# Substitutions in a minibinder against a BMT5-like protein

The target is the 25S rRNA (uridine-N(3))-methyltransferase BMT5-like domain-containing protein from Aphanomyces astaci.

Target sequence: MAKKHKQQHHPRKQQNLPQTQLYTLQDKILVLGDGDFTFSRGLATHRGGGANMYATSFDSSSQVRKKYSNANECIAALTTANAQVLHGIDGTKLDAALPSSIPALFDYIIFNFPHSGQQRVHINRVLLLDFFESARPKLAFKGEVHITLKTKPPYSNWNVEDQAKASGFVMKERRPFRIDIFPGYHHRTTDPTAKTFEPAQCITTLSPPSKNHPNLLKLRSASWNLPHSQLQGR

Starting binder: MSEALRRMLEQARRYESDEDQEELEEIIRRAEAANEEGREFLRRVMRDLARQLAEKEPDFDAEDFERLFDEYLAELQ

Modelled complex:
């Protein structure tokens, strides 16, 4: 809802709110699963440009253009802002999916409203598990995954914190999703009768890797393999 | 119908909610169309479902349920 917001109480509040900058131009950001790229466009506006920003869709370029009439405009705006746009990126297989020209490490990996096409609990739990496992080696020191989901069932039953913990993440913070700072973002489906998106019922979870940071884990793996009787020598 | 599938559905019917039944049916539909990689993903999904059923119902045999799904997947090759 560019919705009736019940503006009677908040129109000045939104105009007068201090601008909260959650992401800056210096942050290396990977955006996953942006369907029509309206989130990435809003994020570029929020940051003041697209530098260091890598916006991706799961769908191929042709599928995006077929599904979303506004995608060409959003992609052009992102490119003009110096963001990179990629298609066909499976967030559960980032090591294989990302080209070598993309930074090896990101400060933030953002995944809004992941799903497998249906709201199935067990399918989406495994999707989330695989995503976190895939994302972990792609985070810079102190980097974080920022994932946004609706707060009601079935999304709450996907147990996102448990999936993150299984892959070595901790939940640092939960905050309401701030759609207001991403101009032009709106949830879009392929169905013209799609229901209005209600951001007040959405939570963004900030999840850094646990004490087994990606860099620390690589170091431990490389140096630790010696040898010991429990690991049967090598 | 596959014997493995029949036995799985019989076991699940005793314990499943409507939502679990719908997801089991979806897993089966996807398995019939999936390649090998997709079937391995669905095997892991089925394991998560079986674990949840076993947590709710002490008489549910998660290991047998998973074995039956493996047999069913092998029949689809």
């Amino acid at each position: 809802m560019a919705k009736k917001h019940k503006q009677q109480h908040h129109p000045r509040k939104q105009q007068n709110l201090p601008q909260t900058q959650l992401y800056t131009l210096q942050d290396k950001i990977l955006v996953l699963g942006d369907g029509d790229f309206t989130f990435s466009r809003g994020l570029a506006t929020h940051r003041g440009g697209g530098a260091n920003m890598y916006a991706t869709s799961f769908d191929s370029s042709s599928q995006v253009r077929k599904k979303y009439s506004n995608a060409n405009e959003c992609i052009a705006a992102l490119t003009t802002a110096n963001a990179q746009v990629l298609h066909g990126i499976d967030g559960t297989k980032l090591d294989a999916a990302l080209p070598s020209s993309i930074p090896a490490l990101f400060d933030y990996i953002i995944f809004n409203f992941p799903h497998s096409g249906q709201q199935r609990v067990h399918i989406n739990r495994v999707l989330l598990l695989d995503f976190f496992e895939s994302a972990r080696p792609k985070l810079a020191f102190k980097g974080e995954v920022h994932i946004t989901l609706k707060t009601k069932p079935p999304y709450s039953n996907w147990n996102v914190e448990d999936q993150a913990k299984a892959s070595g993440f901790v939940m640092k913070e939960r905050r309401p999703f701030r759609i207001d700072i991403f101009p032009g973002y709106h949830h879009r489906t392929t169905d013209p009768t799609a229901k209005t998106f209600e951001p007040a019922q959405c939570i963004t979870t900030l999840s850094p890797p646990s004490k087994n940071h990606p860099n620390l884990l690589k170091l431990r793996s490389a140096s630790w393999n010696l040898p010991h009787s429990q690991l049967q020598g090598r | 119908m596959s014997e493995a599938l029949r036995r799985m559905l019989e076991q699940a019917r005793r314990y499943e909610s409507d939502e679990d039944q719908e997801e089991l049916e979806e897993i089966i539909r996807r398995a019939e169309a999936a390649n090998e990689e997709g079937r391995e993903f669905l095997r892991r999904v089925m394991r998560d479902l079986a674990r949840q059923l076993a947590e709710k119902e002490p008489d549910f045999d998660a290991e047998d349920f998973e074995r039956l799904f493996d047999e069913y997947l092998a029949e689809l090759q």

Every structure and outcome here is a computed prediction, untested by experiment.

## 1. E23V

Problem: Which direction does predicted binding move with E23V, in the binder's second helix?

Solution: Downward. Binder Glu23 lies against target Arg120, Val121 and His122 and hydrogen-bonds to the backbone from Val121 to Ile123. Valine's side chain cannot accept those bonds, which may explain why the mutant cannot be placed reliably.

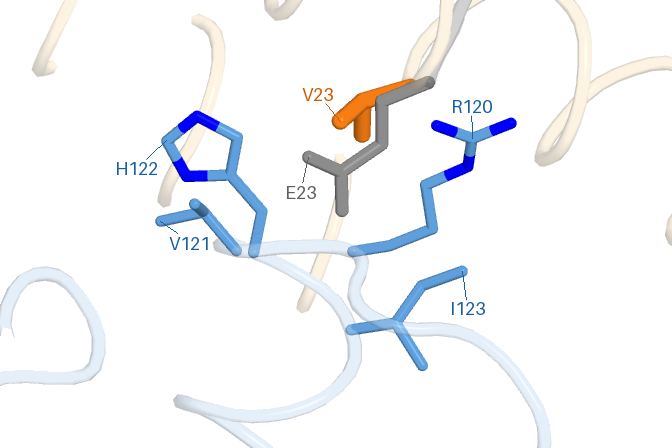
E23V beside target Arg120 to Ile123, with the old side chain gray, the new one orange and target residues blue. The close-ups each come from a single predicted structure, whose polar contacts are dashed; the text counts only contacts that most of the models share.

## 2. R44N

Problem: Should R44N, in the third helix, bind worse than the baseline?

Solution: Yes, it is predicted to bind worse. Binder Arg44 rests on target Val126 and forms a salt bridge with Asp130. Short, neutral asparagine probably does neither job, and no dependable binding arrangement emerges.

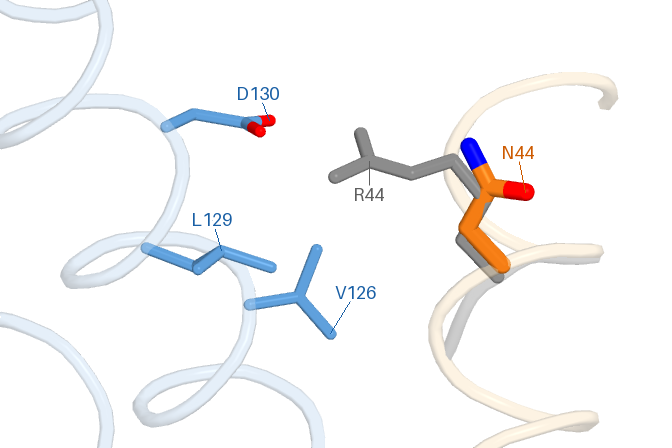
R44N with target Val126, Leu129 and Asp130.

## 3. E22Y

Problem: A quick check on E22Y, in the second helix: gain, loss, or wash?

Solution: A large predicted gain, and this mutant becomes the baseline. Binder Glu22 forms a salt bridge with target Arg120, whereas tyrosine only grazes it. Binder Glu26 now takes over the bridge. It may be the better-placed partner, since tyrosine's own contact explains little.

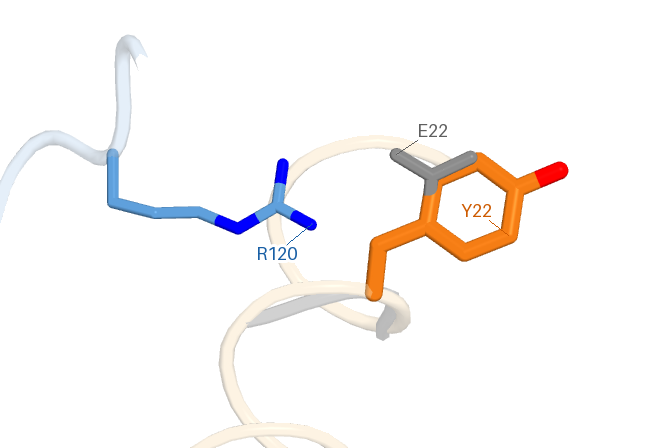
E22Y with target Arg120.

## 4. Q52H

Problem: How would binding shift if the third helix took on Q52H?

Solution: It is predicted to weaken sharply. Binder Gln52 leans on target His122 and hydrogen-bonds to Arg125. The mutant's placement is uncertain; perhaps a rigid ring cannot reproduce the reach of glutamine's amide.

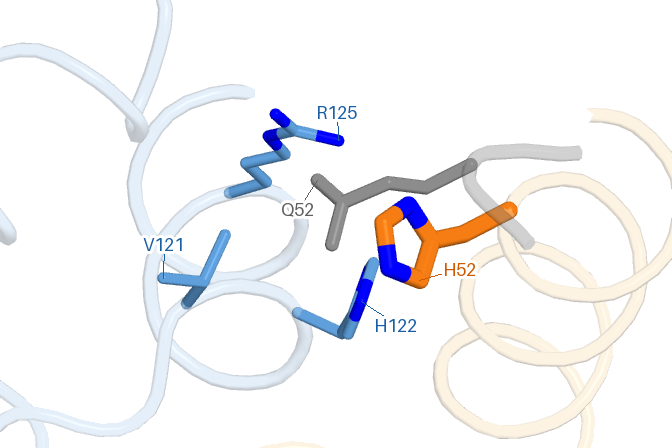
Q52H with target Val121, His122 and Arg125.

## 5. R44H

Problem: Which way does predicted binding move with R44H?

Solution: Steeply downward. Histidine is shorter than binder Arg44 and mostly uncharged at neutral pH, so it probably forfeits the salt bridge to target Asp130. No convincing complex results.

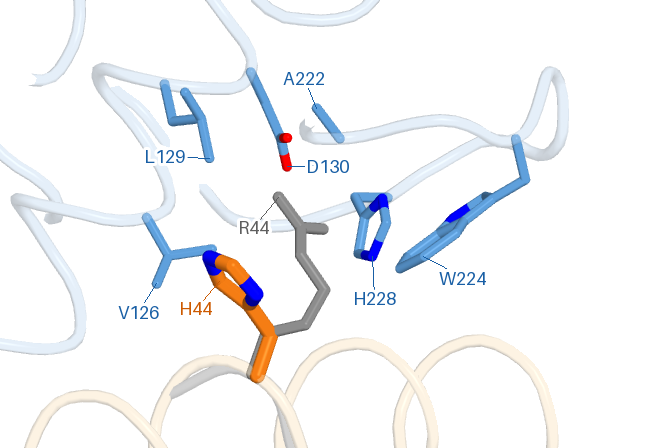
R44H with nearby target residues, including Val126 and Asp130.

## 6. R44I

Problem: Should we expect R44I to bind worse than the baseline?

Solution: Yes, far worse by prediction. Isoleucine could in principle preserve nonpolar contact with target Val126, but it cannot pair with Asp130. Like the asparagine and histidine mutants, this one finds no settled position, suggesting that arginine's length and charge matter.

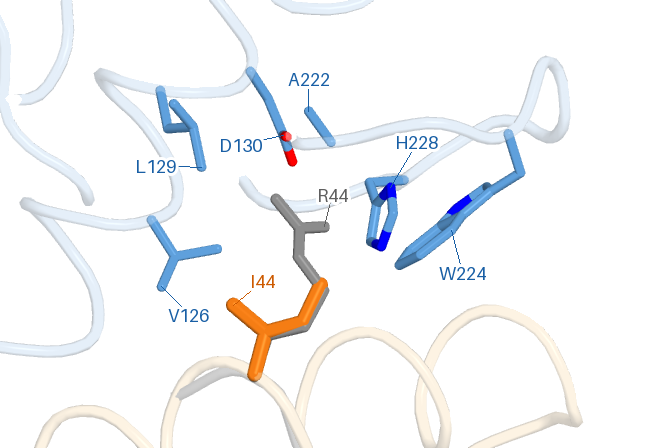
R44I with nearby target residues, including Val126 and Asp130.

## 7. E66L

Problem: E66L, in the fourth helix: gain, loss, or wash?

Solution: A predicted gain, so E66L joins E22Y in the baseline. Neither glutamate nor leucine keeps a consistent contact with the target here, so contacts do not explain the result. Leucine might stabilize the binder's own fold, but that is conjecture.

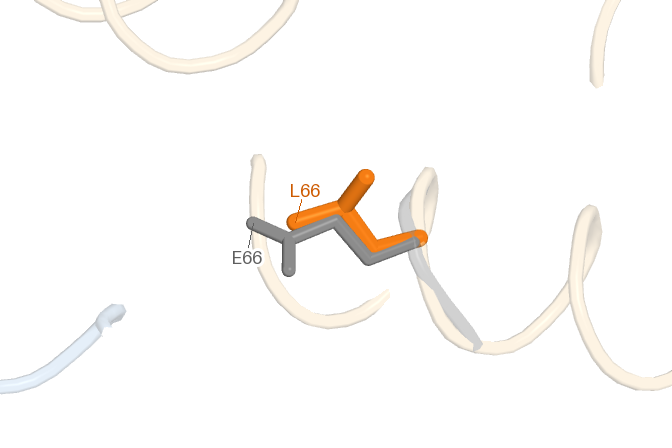
E66L, with no target residue near enough to draw.

## 8. E23T

Problem: How would binding respond to E23T?

Solution: It is expected to weaken greatly. Threonine still touches target His122 but loses glutamate's backbone hydrogen bonds and its contact with Arg120 and Ile123. The binder shifts, and its Glu26 parts from those same target residues. A short hydroxyl side chain seems a poor substitute for the carboxylate.

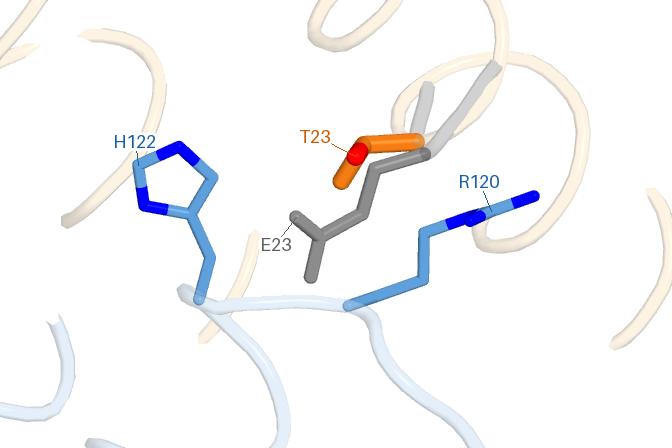
E23T with target Arg120 and His122.

## 9. R30F

Problem: Which direction does predicted binding take with R30F, in the second helix?

Solution: Upward, and R30F enters the baseline. Binder Arg30 only brushes target Ile123, while phenylalanine settles against Ile123, Leu226, Pro227 and His228. The binder repositions: its Glu26 leaves target Ile123, and its Arg44 approaches the similarly charged target Arg220. Covering a largely nonpolar patch apparently outweighs those possible costs.

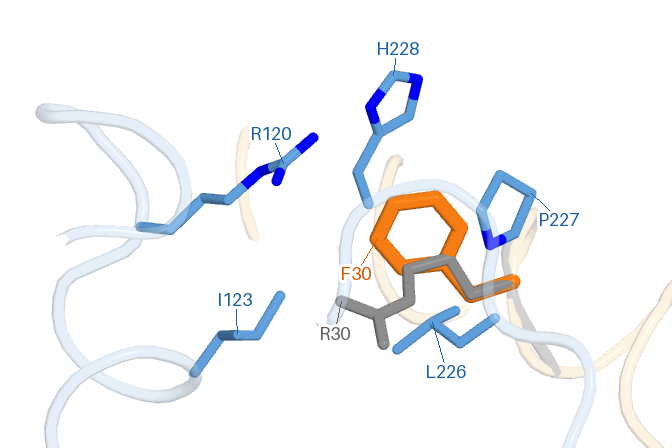
R30F with target Arg120, Ile123, Leu226, Pro227 and His228.

## 10. D48E

Problem: Should D48E, in the third helix, bind less well than the baseline?

Solution: Yes, much less well, the prediction says. Binder Asp48 hydrogen-bonds to target His122 and forms a salt bridge with Arg125. Glutamate keeps the bridge and lies against both residues but loses the hydrogen bond. Although binder Glu23 and Gln52 gain hydrogen bonds to target His122, the extra methylene seems to spoil a precise fit.

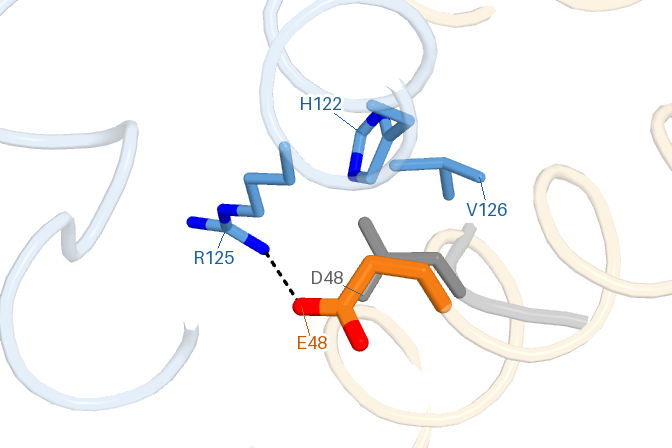
D48E with target His122, Arg125 and Val126.

## 11. E19D

Problem: Is E19D, in the second helix, a gain, a loss, or a wash?

Solution: A predicted wash, and the baseline keeps Glu19. Either acid merely skims target Gln119, so length probably matters little here. Binder Arg44 is no longer close to target Arg220, without evident benefit.

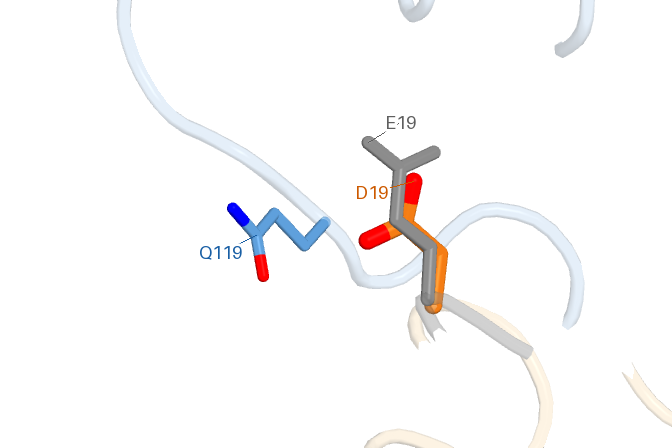
E19D with target Gln119.

## 12. V45I

Problem: How would binding change if the third helix carried V45I?

Solution: It is predicted to weaken markedly. Both side chains contact target His122, Ile123 and Val126. However, binder Ile27 and Phe30 lose target Ile123, and binder Glu23 no longer nestles against target Val121. The added methyl group may wedge the surfaces apart.

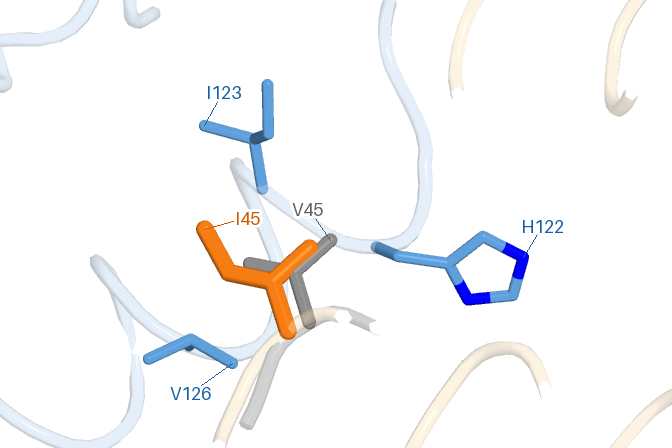
V45I with target His122, Ile123 and Val126.

## 13. L49S

Problem: Where does predicted binding go with L49S, in the third helix?

Solution: Far downward. Binder Leu49 presses against target His122. Small, polar serine probably removes that nonpolar support, and the mutant has no trustworthy placement.

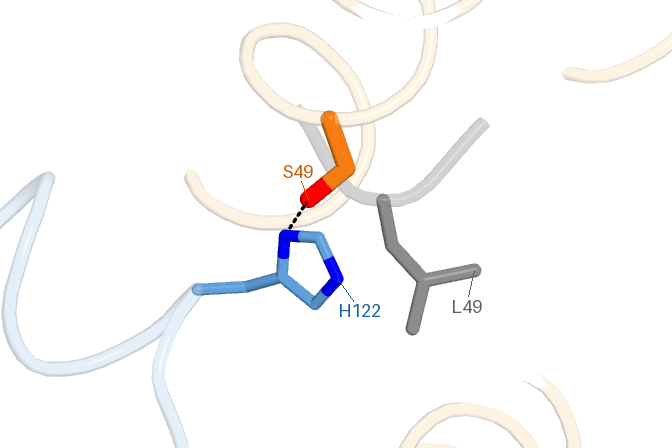
L49S with target His122.

## 14. F30Q

Problem: Should the F30Q mutant bind worse than the baseline?

Solution: Yes, modelled binding is far worse. Glutamine only brushes target Gln118 and Ile123, abandoning Leu226, Pro227 and His228. Binder Tyr22 gains packing against target Arg120, but binder Ile27 loses target Ile123, and binder Glu23 loses its hydrogen bond to that residue and its packing against target Val121. As with arginine, a flexible polar chain seems to cover this patch poorly.

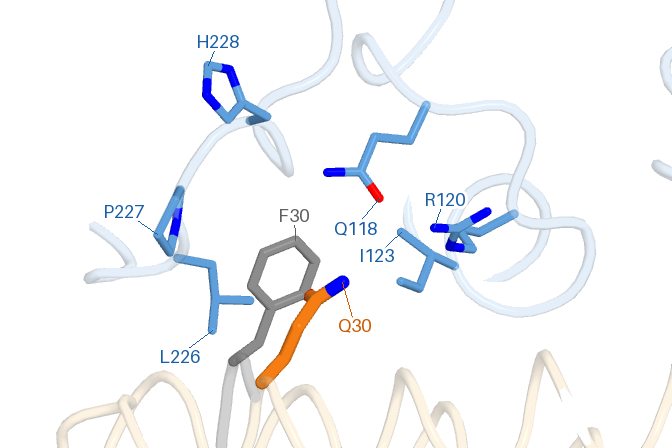
F30Q with target residues including Gln118, Ile123 and Leu226 to His228.

## 15. D48N

Problem: A quick check on D48N: gain, loss, or wash?

Solution: A large predicted loss. Asparagine rests on target Val126, giving up aspartate's bonds to His122 and Arg125. Binder Gln52 also leaves target His122. New contacts from binder Asp20 and Phe41, to target His122 and Ser221 respectively, do not make up for it. Together with D48E, this suggests that both charge and length count.

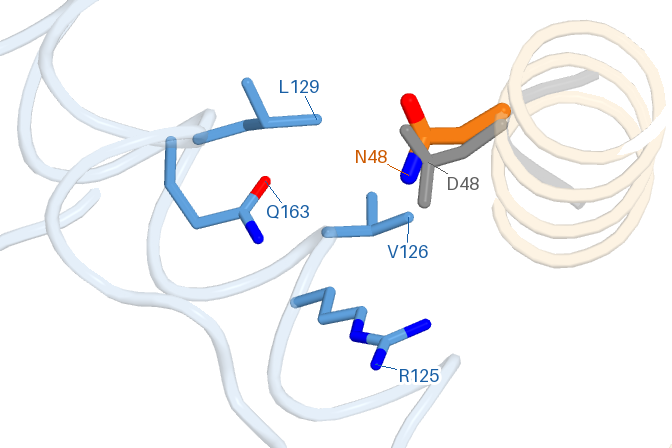
D48N with target Arg125, Val126, Leu129 and Gln163.

## 16. F41Y

Problem: How would binding shift with F41Y, in the third helix?

Solution: It is expected to weaken greatly. Binder Phe41 sits among target Ile123, Val126, Leu127, Trp224 and Leu226. Tyrosine hydrogen-bonds to the backbone of Ile123 and Leu127, and trades packing against Ile123 and Leu226 for Pro227. Binder Tyr22 gains packing against target Arg120, while binder Glu23 and Ile27 lose theirs against target Val121 and Ile123 respectively. Accommodating a hydroxyl probably disturbs this nonpolar site.

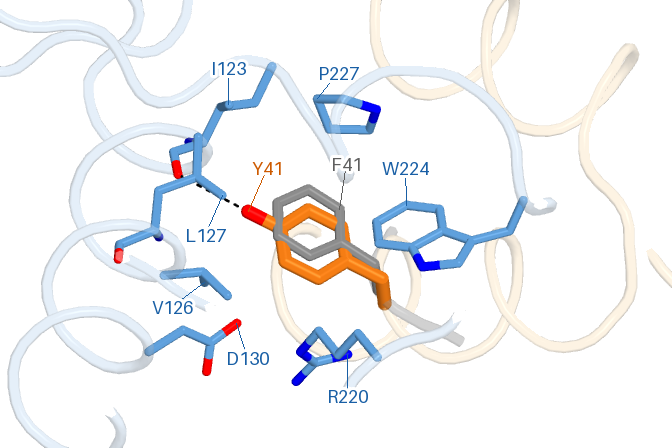
F41Y with target residues including Ile123, Val126, Leu127, Trp224 and Pro227.

## 17. E23V

Problem: Which direction does predicted binding move when E23V is made on the present baseline?

Solution: Steeply downward. Binder Glu23 still hydrogen-bonds to the target backbone from Val121 to Ile123, and valine again leaves the complex ill-defined. Improvements elsewhere apparently cannot replace this anchor.

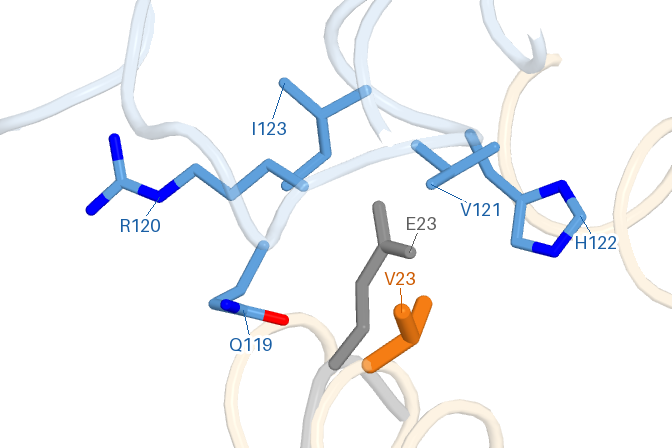
E23V with target Gln119 to Ile123.

## What this target wants

The best design carries E22Y, R30F and E66L, and is predicted to bind far better than the start.

Final binder: MSEALRRMLEQARRYESDEDQYELEEIIRFAEAANEEGREFLRRVMRDLARQLAEKEPDFDAEDFLRLFDEYLAELQ

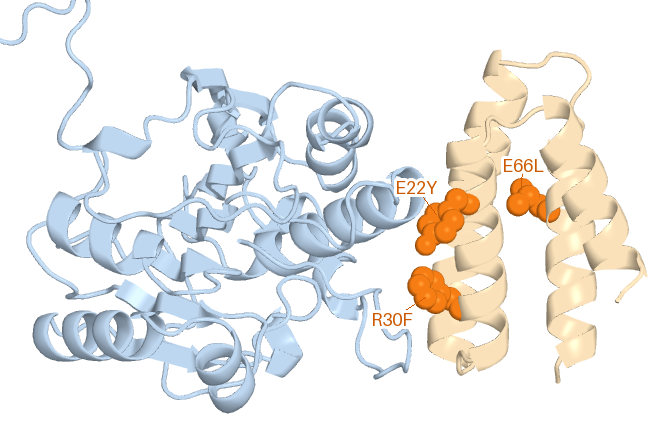
The whole final complex, with the target pale blue, the binder pale orange and the E22Y, R30F and E66L side chains as orange spheres.

The predictions favor a binder whose second and third helices grip the target from Arg120 to Asp130 through well-placed polar groups. On the binder, that means glutamate at 23 for the target backbone, arginine at 44 for target Asp130, and aspartate at 48 and glutamine at 52 for target His122 and Arg125. Tyrosine is preferred to glutamate at 22, with binder Glu26 pairing with target Arg120.

They also favor closely fitted nonpolar side chains: phenylalanines at binder positions 30 and 41, spanning target Ile123 and the loop around Leu226, with valine at 45 and leucine at 49 against target His122. Leucine at 66 helps for reasons the contacts leave open. Binder Ile27 touches target Ile123, and binder Asn35 and Glu37 hydrogen-bond to the target backbone around Ser223, but no mutant tests those positions.

The predictions disfavor shortening or neutralizing the charged anchors, and putting polar groups at 30, 41 or 49. Even conservative substitutions deserve caution in the center of this interface, where an extra methyl at 45, methylene at 48 or hydroxyl at 41 each brings a large predicted loss.